# A minibinder against the galactitol-specific PTS IIA component

The starting design was a 64-residue minibinder that laid two helices against the galactitol-specific IIA component of a Bacillota phosphotransferase system (PTS).

Target: MLKNYLNENCILLRPEVDDKFKLLGNMSDLLMREGYVTEDFGQRVIEREKVFPTGLPMEKVGFAIPHADVKYVKKSGLCIAILDKPISFFRMDDNNVAIDIDFVVMIAMKNPDEQLKTLQSLIDSFNNIEGWLELRRVSRVQEAIERLKELFKSFSPN

Starting design: MSKEEKRLKKIEELEEEIKEGFKELDKEQEKAEKAGKPTKEMREAAYNLKMLIFEYIKEKNKNQ

Folding the sequences together gives this model.
């Protein structure tokens, strides 16, 4: 379940950073401190983003889904940055086109099956534009967690 | 086979190809790290994987 990968200590609510690679480093550091990834993970994410940009433009919002080899992951989790000032990433489908990113969802999955399922679930959740827009209005990380749990419920079997 | 059945079958095929694409990118990135710079093979693996992901997104969004 995608919601099972949420940790309030791995949510950055409107971080004061305007550089893509500094943001990715900060997010990777949180995952490492919380026991999700090895200390090498952040470097691998940054190097992969340079060759495989992960920016996805949706209606009204931009998403990025940075990741690295599953071997750098100790336990499965997500780190999510909710940006007040968009940060520029390159588009996945056109590496020469920069787009404004509103949400960065860093993926740390232990194995390829979880990574594929997480990718699928996130792409599906990105279609809920109104839900993600409402997430931008939260004032506390715990409120962000509650909203994310609702966003991610649509991927649970019923 | 119906249009929806063909779509679902294509999605399943893409899921397997995407999983293999990640494995290939992981392998080529490790070689590139040992070489100290991005390689042609890593860039090719990245290109192939992104094409699969966009085909998958396209198939998922048909009939919406």
């Amino acid at each position: 379940m995608l919601k099972n990968y949420l940790n309030e200590n791995c949510i950055l609510l409107r971080p004061e950073v305007d550089d893509k690679f500094k943001l990715l480093g900060n997010m990777s550091d949180l995952l490492m401190r919380e026991g999700y990834v090895t200390e090498d993970f952040g470097q691998r994410v940054i190097e992969r983003e340079k060759v495989f940009p992960t920016g996805l433009p949706m209606e009204k919002v931009g998403f990025a889904i940075p990741h690295a080899d599953v071997k750098y992951v100790k336990k499965s989790g997500l780190c999510i940055a909710i940006l007040d000032k968009p940060i520029s990433f390159f588009r996945m489908d056109d590496n020469n086109v920069a787009i404004d990113i509103d949400f960065v969802v860093m993926i740390a999955m232990k194995n390829p099956d979880e990574q594929l399922k997480t990718l699928q679930s996130l792409i599906d959740s990105f279609n809920n534009i109104e839900g993600w827009l409402e997430l931008r209005r939260v004032s506390r990380v715990q409120e962000a967690i509650e909203r994310l749990k609702e966003l991610f419920k649509s991927f649970s079997p019923n | 086979m119906s249009k929806e059945e063909k779509r679902l079958k294509k999605i399943e095929e893409l899921e397997e190809e995407i999983k293999e694409g990640f494995k290939e990118l992981d392998k080529e990135q490790e070689k590139a790290e040992k070489a100290g710079k991005p390689t042609k093979e890593m860039r090719e693996a990245a290109y192939n994987l992104k094409m699969l992901i966009f085909e998958y997104i396209k198939e998922k969004n048909k009939n919406q």

Helix 1 formed salt bridges with target Arg44, Arg48, Lys71 and Asp113, while helix 2 covered a nonpolar surface including target Val51, Phe52, Leu56, Met92 and Ile123. All structures and outcomes here came from computation, and none was measured at the bench. Each mutant was made from, and compared with, the best design so far.

## Asp26Ser

Binder Asp26 formed a salt bridge with target Arg48, close to the like-charged Asp69. With serine, predicted binding was far weaker, and no reliable pose emerged. Leaving Arg48 without an acidic partner was the likely cause.

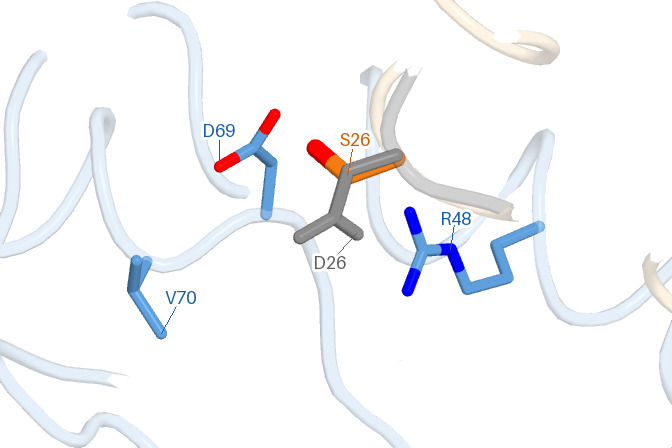
Asp26Ser overlaid on the earlier pose, with the old side chain gray, the new one orange, and target Arg48, Asp69 and Val70 blue. These views use one predicted model apiece and draw its polar contacts as dashes; only those that persist from model to model count as bonds in the text.

## Glu15Gln + Glu33Trp

Binder Glu15 hydrogen-bonded to target Gln120, and Glu33 paired with target Arg44. The mutant came out behind in the prediction. Gln15 touched Gln120 without the hydrogen bond, and Trp33 lay against target Gln43, Arg44 and Glu47. Either lost polar interaction could have mattered.

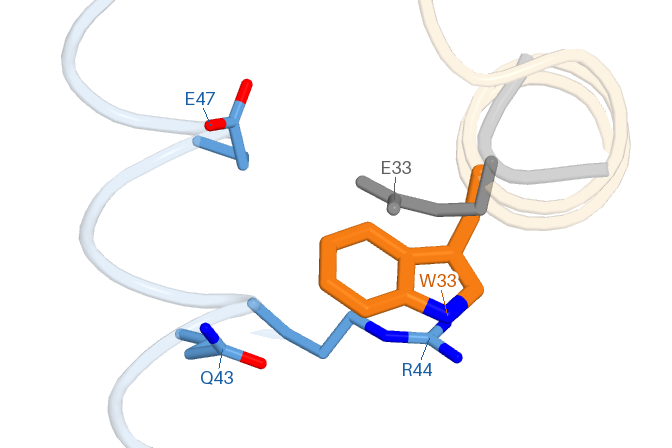
Glu33Trp beside target Gln43, Arg44 and Glu47.

## Ile18Thr + Glu30Tyr + Leu49Ile + Lys60Asp

Binder Ile18 and Leu49 touched target Leu116 and Phe52, while Glu30 and Lys60 paired with target Lys71 and Asp124. This was a much poorer predicted binder and could not be placed reliably. Removing two complementary charges and shrinking a nonpolar contact may all have contributed.

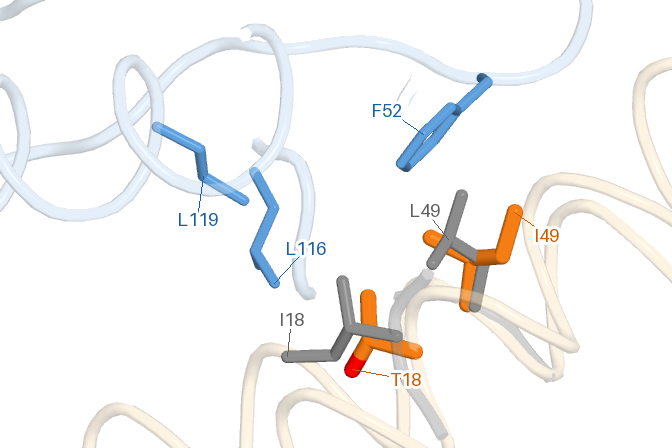
Ile18Thr and Leu49Ile overlaid on the earlier pose, with target Phe52, Leu116 and Leu119.

## Lys9Ala + Glu30Asp

Binder Lys9 had no consistent target contact, and Glu30 formed a salt bridge with target Lys71. The pair was predicted to strengthen binding and was carried forward. Ala9 stayed uninvolved, and Asp30 kept the bridge while approaching target Asp69. These contacts did not clearly explain the gain.

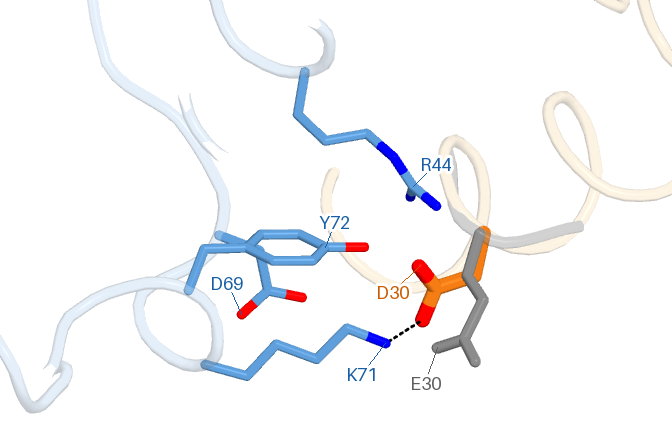
Glu30Asp among target Arg44, Asp69, Lys71 and Tyr72.

## Pro38Ile + Tyr56His

Pro38, in the binder's loop, touched target Val51, and Tyr56 rested on target Gln120 and Ile123. Together the swaps were predicted to be roughly neutral and were not kept. Ile38 still met Val51, while His56 left Ile123 but hydrogen-bonded to Gln120, possibly an even trade.

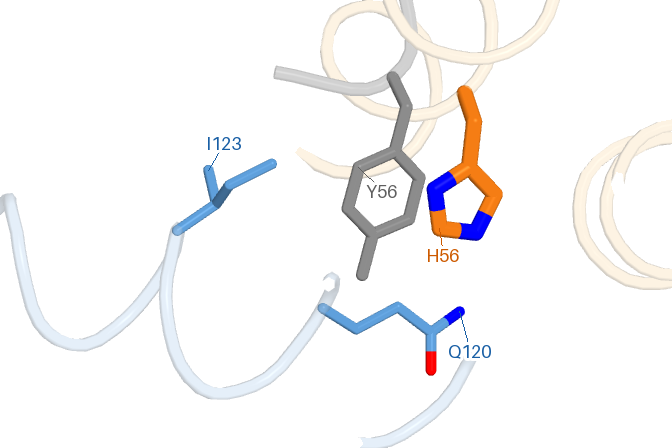
Tyr56His beside target Gln120 and Ile123.

## Phe54Ser

Binder Phe54, on helix 2, lay against target Asp93. Serine was predicted to weaken binding sharply. It only grazed target Met92 and Asp93, suggesting that a larger side chain was needed to reach this surface.

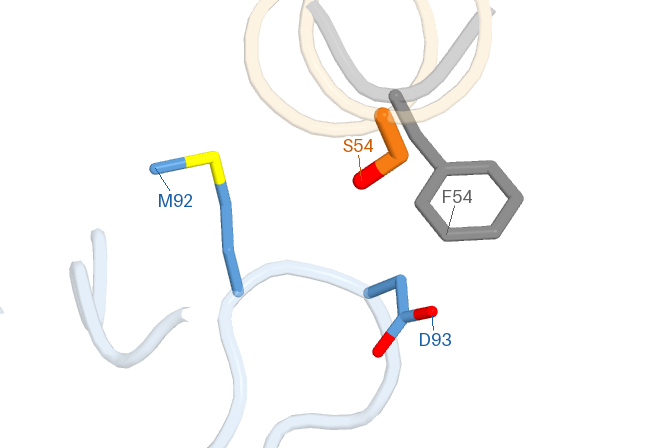
Phe54Ser with target Met92 and Asp93.

## Glu33Tyr

Binder Glu33 rested against target Arg44. Predicted binding was weaker with tyrosine. The ring still touched Arg44, and binder Gln29 gained a hydrogen bond to target Glu47, but an acid probably suited the neighbouring arginine better.

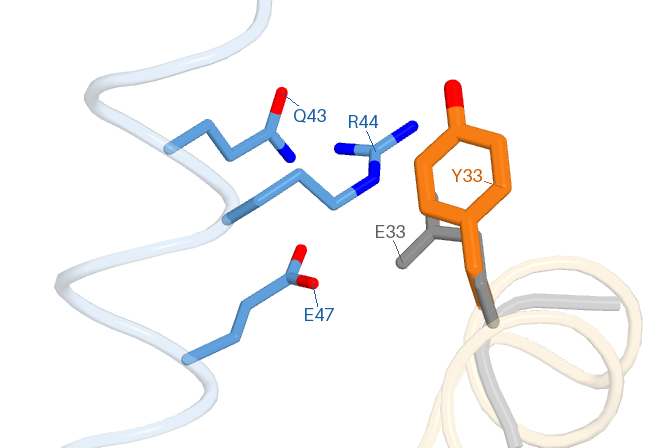
Glu33Tyr near target Gln43, Arg44 and Glu47.

## Glu15Ala

Binder Glu15, on helix 1, hydrogen-bonded to target Gln120. The alanine mutant came out ahead in the prediction and became the best design so far. Ala15 touched target Leu116, and binder Lys19 and Lys23 gained contact with target Pro112. A small nonpolar residue may have let the helix settle more closely.

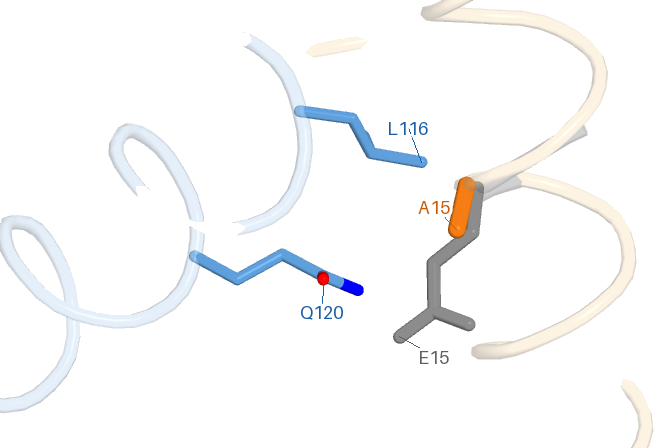
Glu15Ala with target Leu116 and Gln120.

## Ala15Thr + Gln29Trp + Ala46Leu + Lys50Met

Binder Ala15 touched target Leu116, and Gln29 hydrogen-bonded to target Arg48 and the Arg44 backbone. Binder Ala46 met target Val51 and Phe52, while Lys50 contacted target Phe52, Met92 and Asn95. The combination was predicted to be strongly deleterious, with no dependable pose. Crowding and lost hydrogen bonds were both plausible causes.

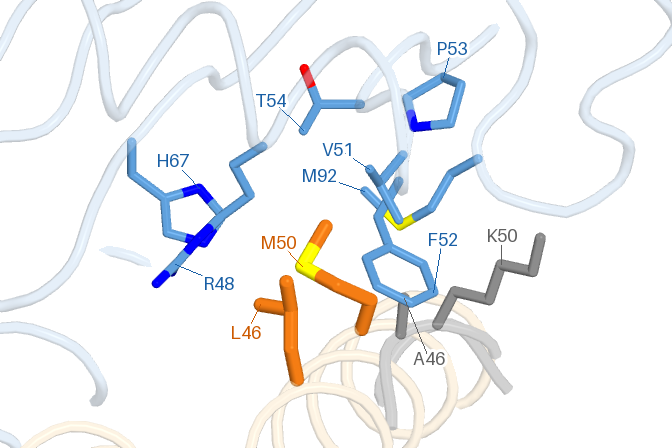
Lys50Met and Ala46Leu amid target residues including Val51, Phe52 and Met92.

## Gln64Asn

Gln64, the binder's last residue, made no lasting target contact. Predicted binding was essentially unchanged, and the swap was dropped. Asn64 likewise stayed clear of the interface.

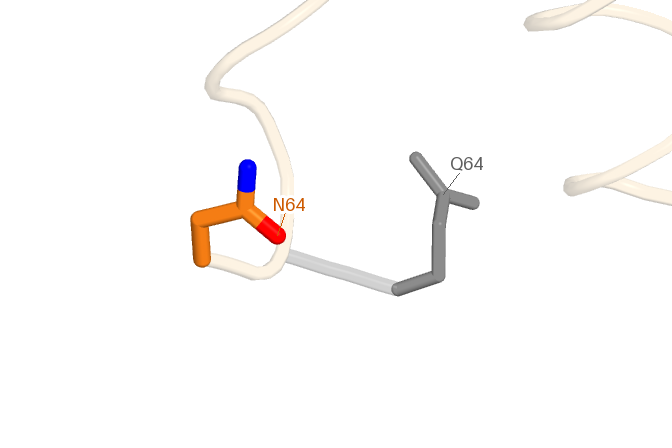
Gln64Asn with the old binder overlaid on the new pose and no target residue nearby.

## Gln29Asp + Phe54Arg

Binder Gln29 hydrogen-bonded to target Arg44 and Arg48, and Phe54 covered target Leu56, Met92 and Asp93. The mutant came out about level in the prediction and was not retained. Asp29 formed salt bridges with both target arginines, and Arg54 formed one with Asp93. New charge pairs may have offset lost nonpolar contact.

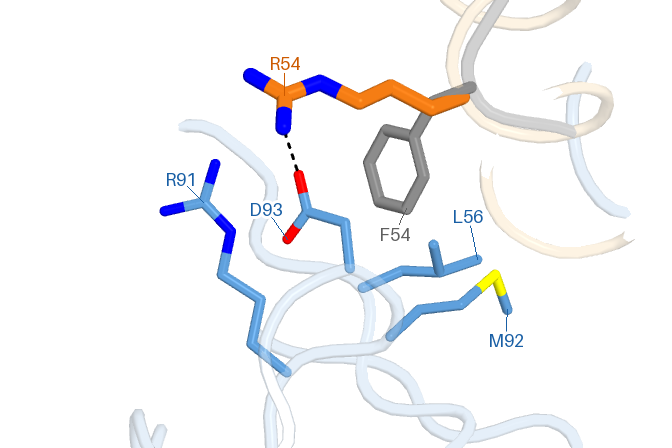
Phe54Arg near target Leu56, Arg91, Met92 and Asp93.

## Lys19Arg + Leu25Trp + Asp26Tyr + Tyr56Ile

Binder Lys19 and Asp26 paired with target Asp113 and Arg48. Binder Leu25 lay on target Arg48 and Phe52, and Tyr56 on target Gln120 and Ile123. Predicted binding was much weaker, and the pose was uncertain. Two bulky rings may have crowded Arg48 just as it lost its acidic partner.

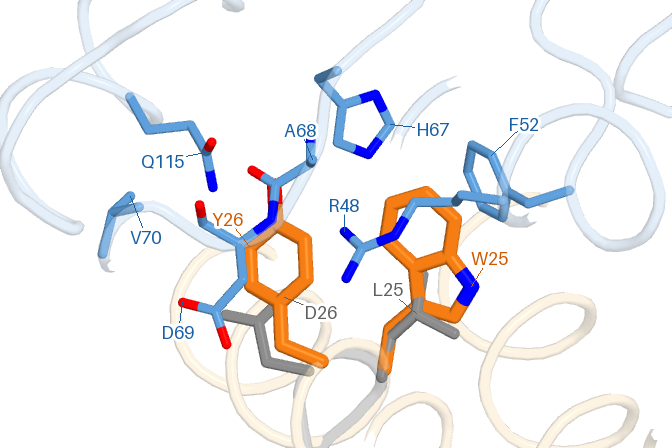
Asp26Tyr and Leu25Trp overlaid on the earlier pose, near target Arg48, Phe52, His67 and Asp69.

## Lys19Leu + Asp26Ala + Asp30Glu + Phe54Trp

Binder Lys19, Asp26 and Asp30 bridged to target Asp113, Arg48 and Lys71, while Phe54 covered target Leu56, Met92 and Asp93. The result was a poorer predicted binder. In a shifted pose, Leu19 met target Leu116, Trp54 hydrogen-bonded to the backbone of target Pro57, and Ala26 and Glu30 had no stable partners. The lost salt bridges probably outweighed the new contacts.

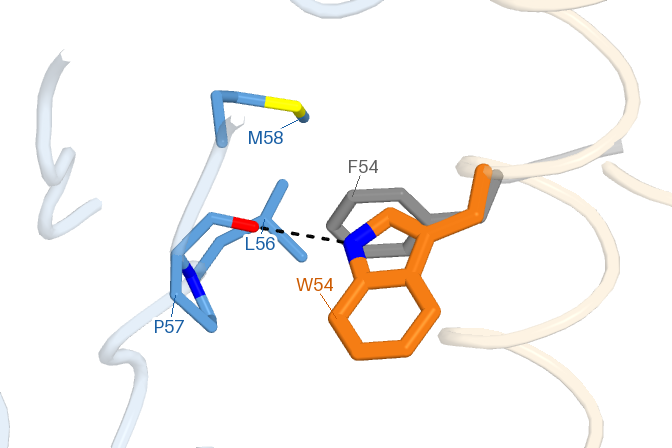
Phe54Trp with target Leu56, Pro57 and Met58, the old binder overlaid on the new pose.

## Leu25Trp + Ala46Ile

Binder Leu25 and Ala46 both touched target Phe52, along with target Arg48 and Val51, respectively. This mutant fell far behind in the prediction and lacked a trustworthy pose. The space around Phe52 may have been too tight for both enlargements.

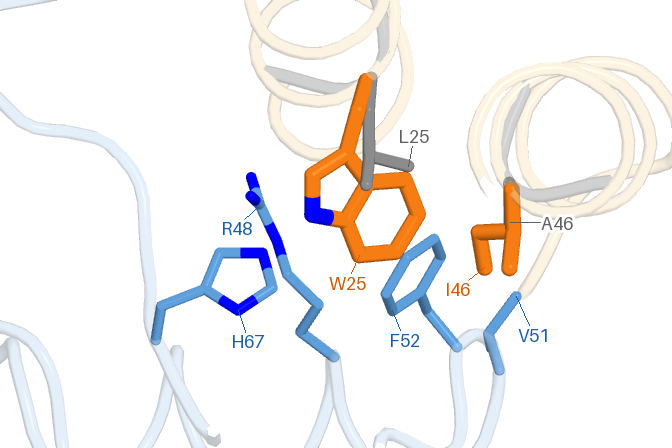
Leu25Trp and Ala46Ile overlaid on the earlier pose, with target Arg48, Val51, Phe52 and His67.

## Asp26Ser + Gln29Glu + Arg43Leu + Phe54Trp

Binder Asp26 and Gln29 both engaged target Arg48. Binder Arg43 touched target Val51, and Phe54 covered target Leu56, Met92 and Asp93. The set was predicted to be beneficial, and all four swaps were carried forward.

Ser26 hydrogen-bonded to target Asp69, while Glu29 took over the salt bridge with Arg48, which may explain why serine was tolerated here but not alone. Leu43 kept the Val51 contact, and Trp54 added target Pro57 and Arg91 to the phenylalanine's partners. Binder Lys50 also gained a hydrogen bond to the Met92 backbone. No single swap could be credited with the gain.

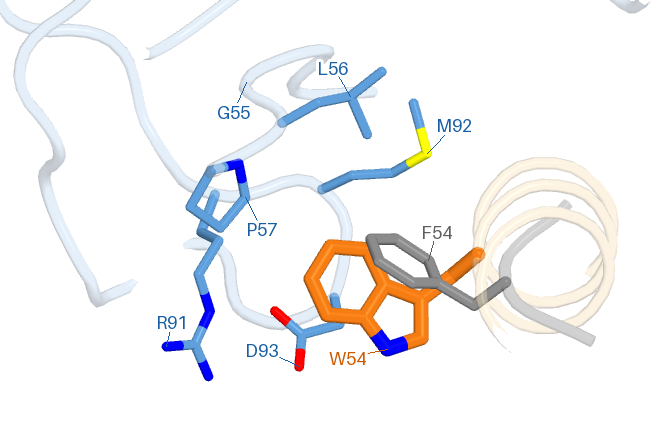
Phe54Trp with target Gly55, Leu56, Pro57, Arg91, Met92 and Asp93.

## Ile18Trp + Ser26Arg + Met51Val + Trp54Arg

Binder Ile18, Ser26 and Met51 contacted target Leu116, Asp69 and Asp93, respectively, and Trp54 spanned the patch around target Pro57 and Met92. The swaps were predicted to weaken binding greatly, leaving no reliable pose. Bulk at position 18, repulsion between binder Arg26 and target Arg48, or loss of the ring at 54 could each have contributed.

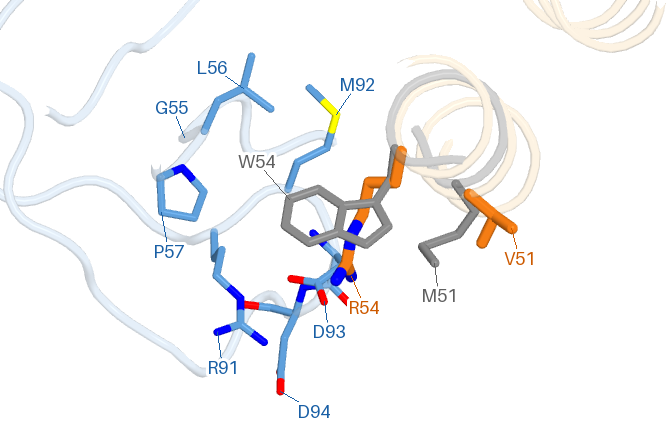
Trp54Arg and Met51Val overlaid on the earlier pose, near target Leu56, Pro57, Arg91, Met92 and Asp93.

## Lys19Leu + Glu29Leu

Binder Lys19 and Glu29 formed salt bridges with target Asp113 and Arg48. The double leucine mutant was a far poorer predicted binder. Leu19 touched target Pro112 and Asp113, and Leu29 touched target Asp69. Binder Leu25 lost target Arg48 and Phe52, and Glu33 lost its bridge to target Arg44, suggesting that one or both removed charges had held helix 1 in place.

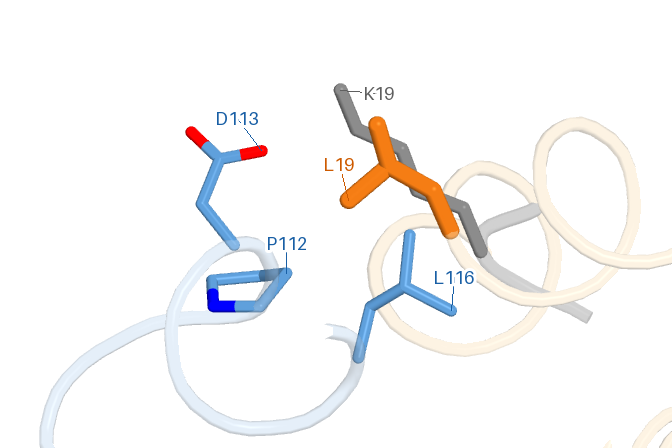
Lys19Leu beside target Pro112, Asp113 and Leu116.

## The final design and what the target favored

The best design overall carried Lys9Ala + Glu15Ala + Asp26Ser + Gln29Glu + Glu30Asp + Arg43Leu + Phe54Trp. Its predicted binding was far stronger than that of the starting design, and its interface was confidently modelled.

Final design: MSKEEKRLAKIEELAEEIKEGFKELSKEEDKAEKAGKPTKEMLEAAYNLKMLIWEYIKEKNKNQ

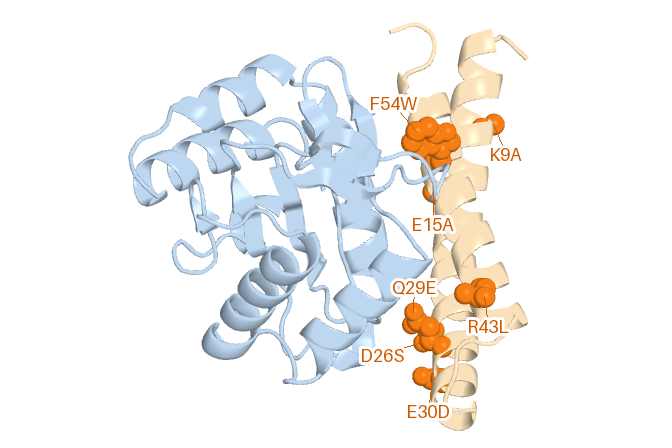
The final complex, with the target pale blue, the binder pale orange and side chains that differ from the start as orange spheres.

On binder helix 1, the predictions favored complementary charges: an acid at 26 or 29 for target Arg48, acids at 30 and 33 for target Lys71 and Arg44, and lysine at 19 for target Asp113. Alanine was preferred to glutamate at 15, near target Leu116.

On helix 2, they favored a large side chain at 54, with tryptophan in the best design reaching target Leu56, Pro57 and Met92. Binder Leu25, Ala46, Leu49 and Lys50 surrounded target Phe52, while binder Ile53, Tyr56 and Ile57 covered target Leu119 and Ile123.

The predictions argued against leaving Arg48 without an acid, placing an aromatic ring at 33 or shrinking 54 to serine. Added bulk at 18, 25 or 46 also accompanied large losses, although it was only tested alongside other swaps.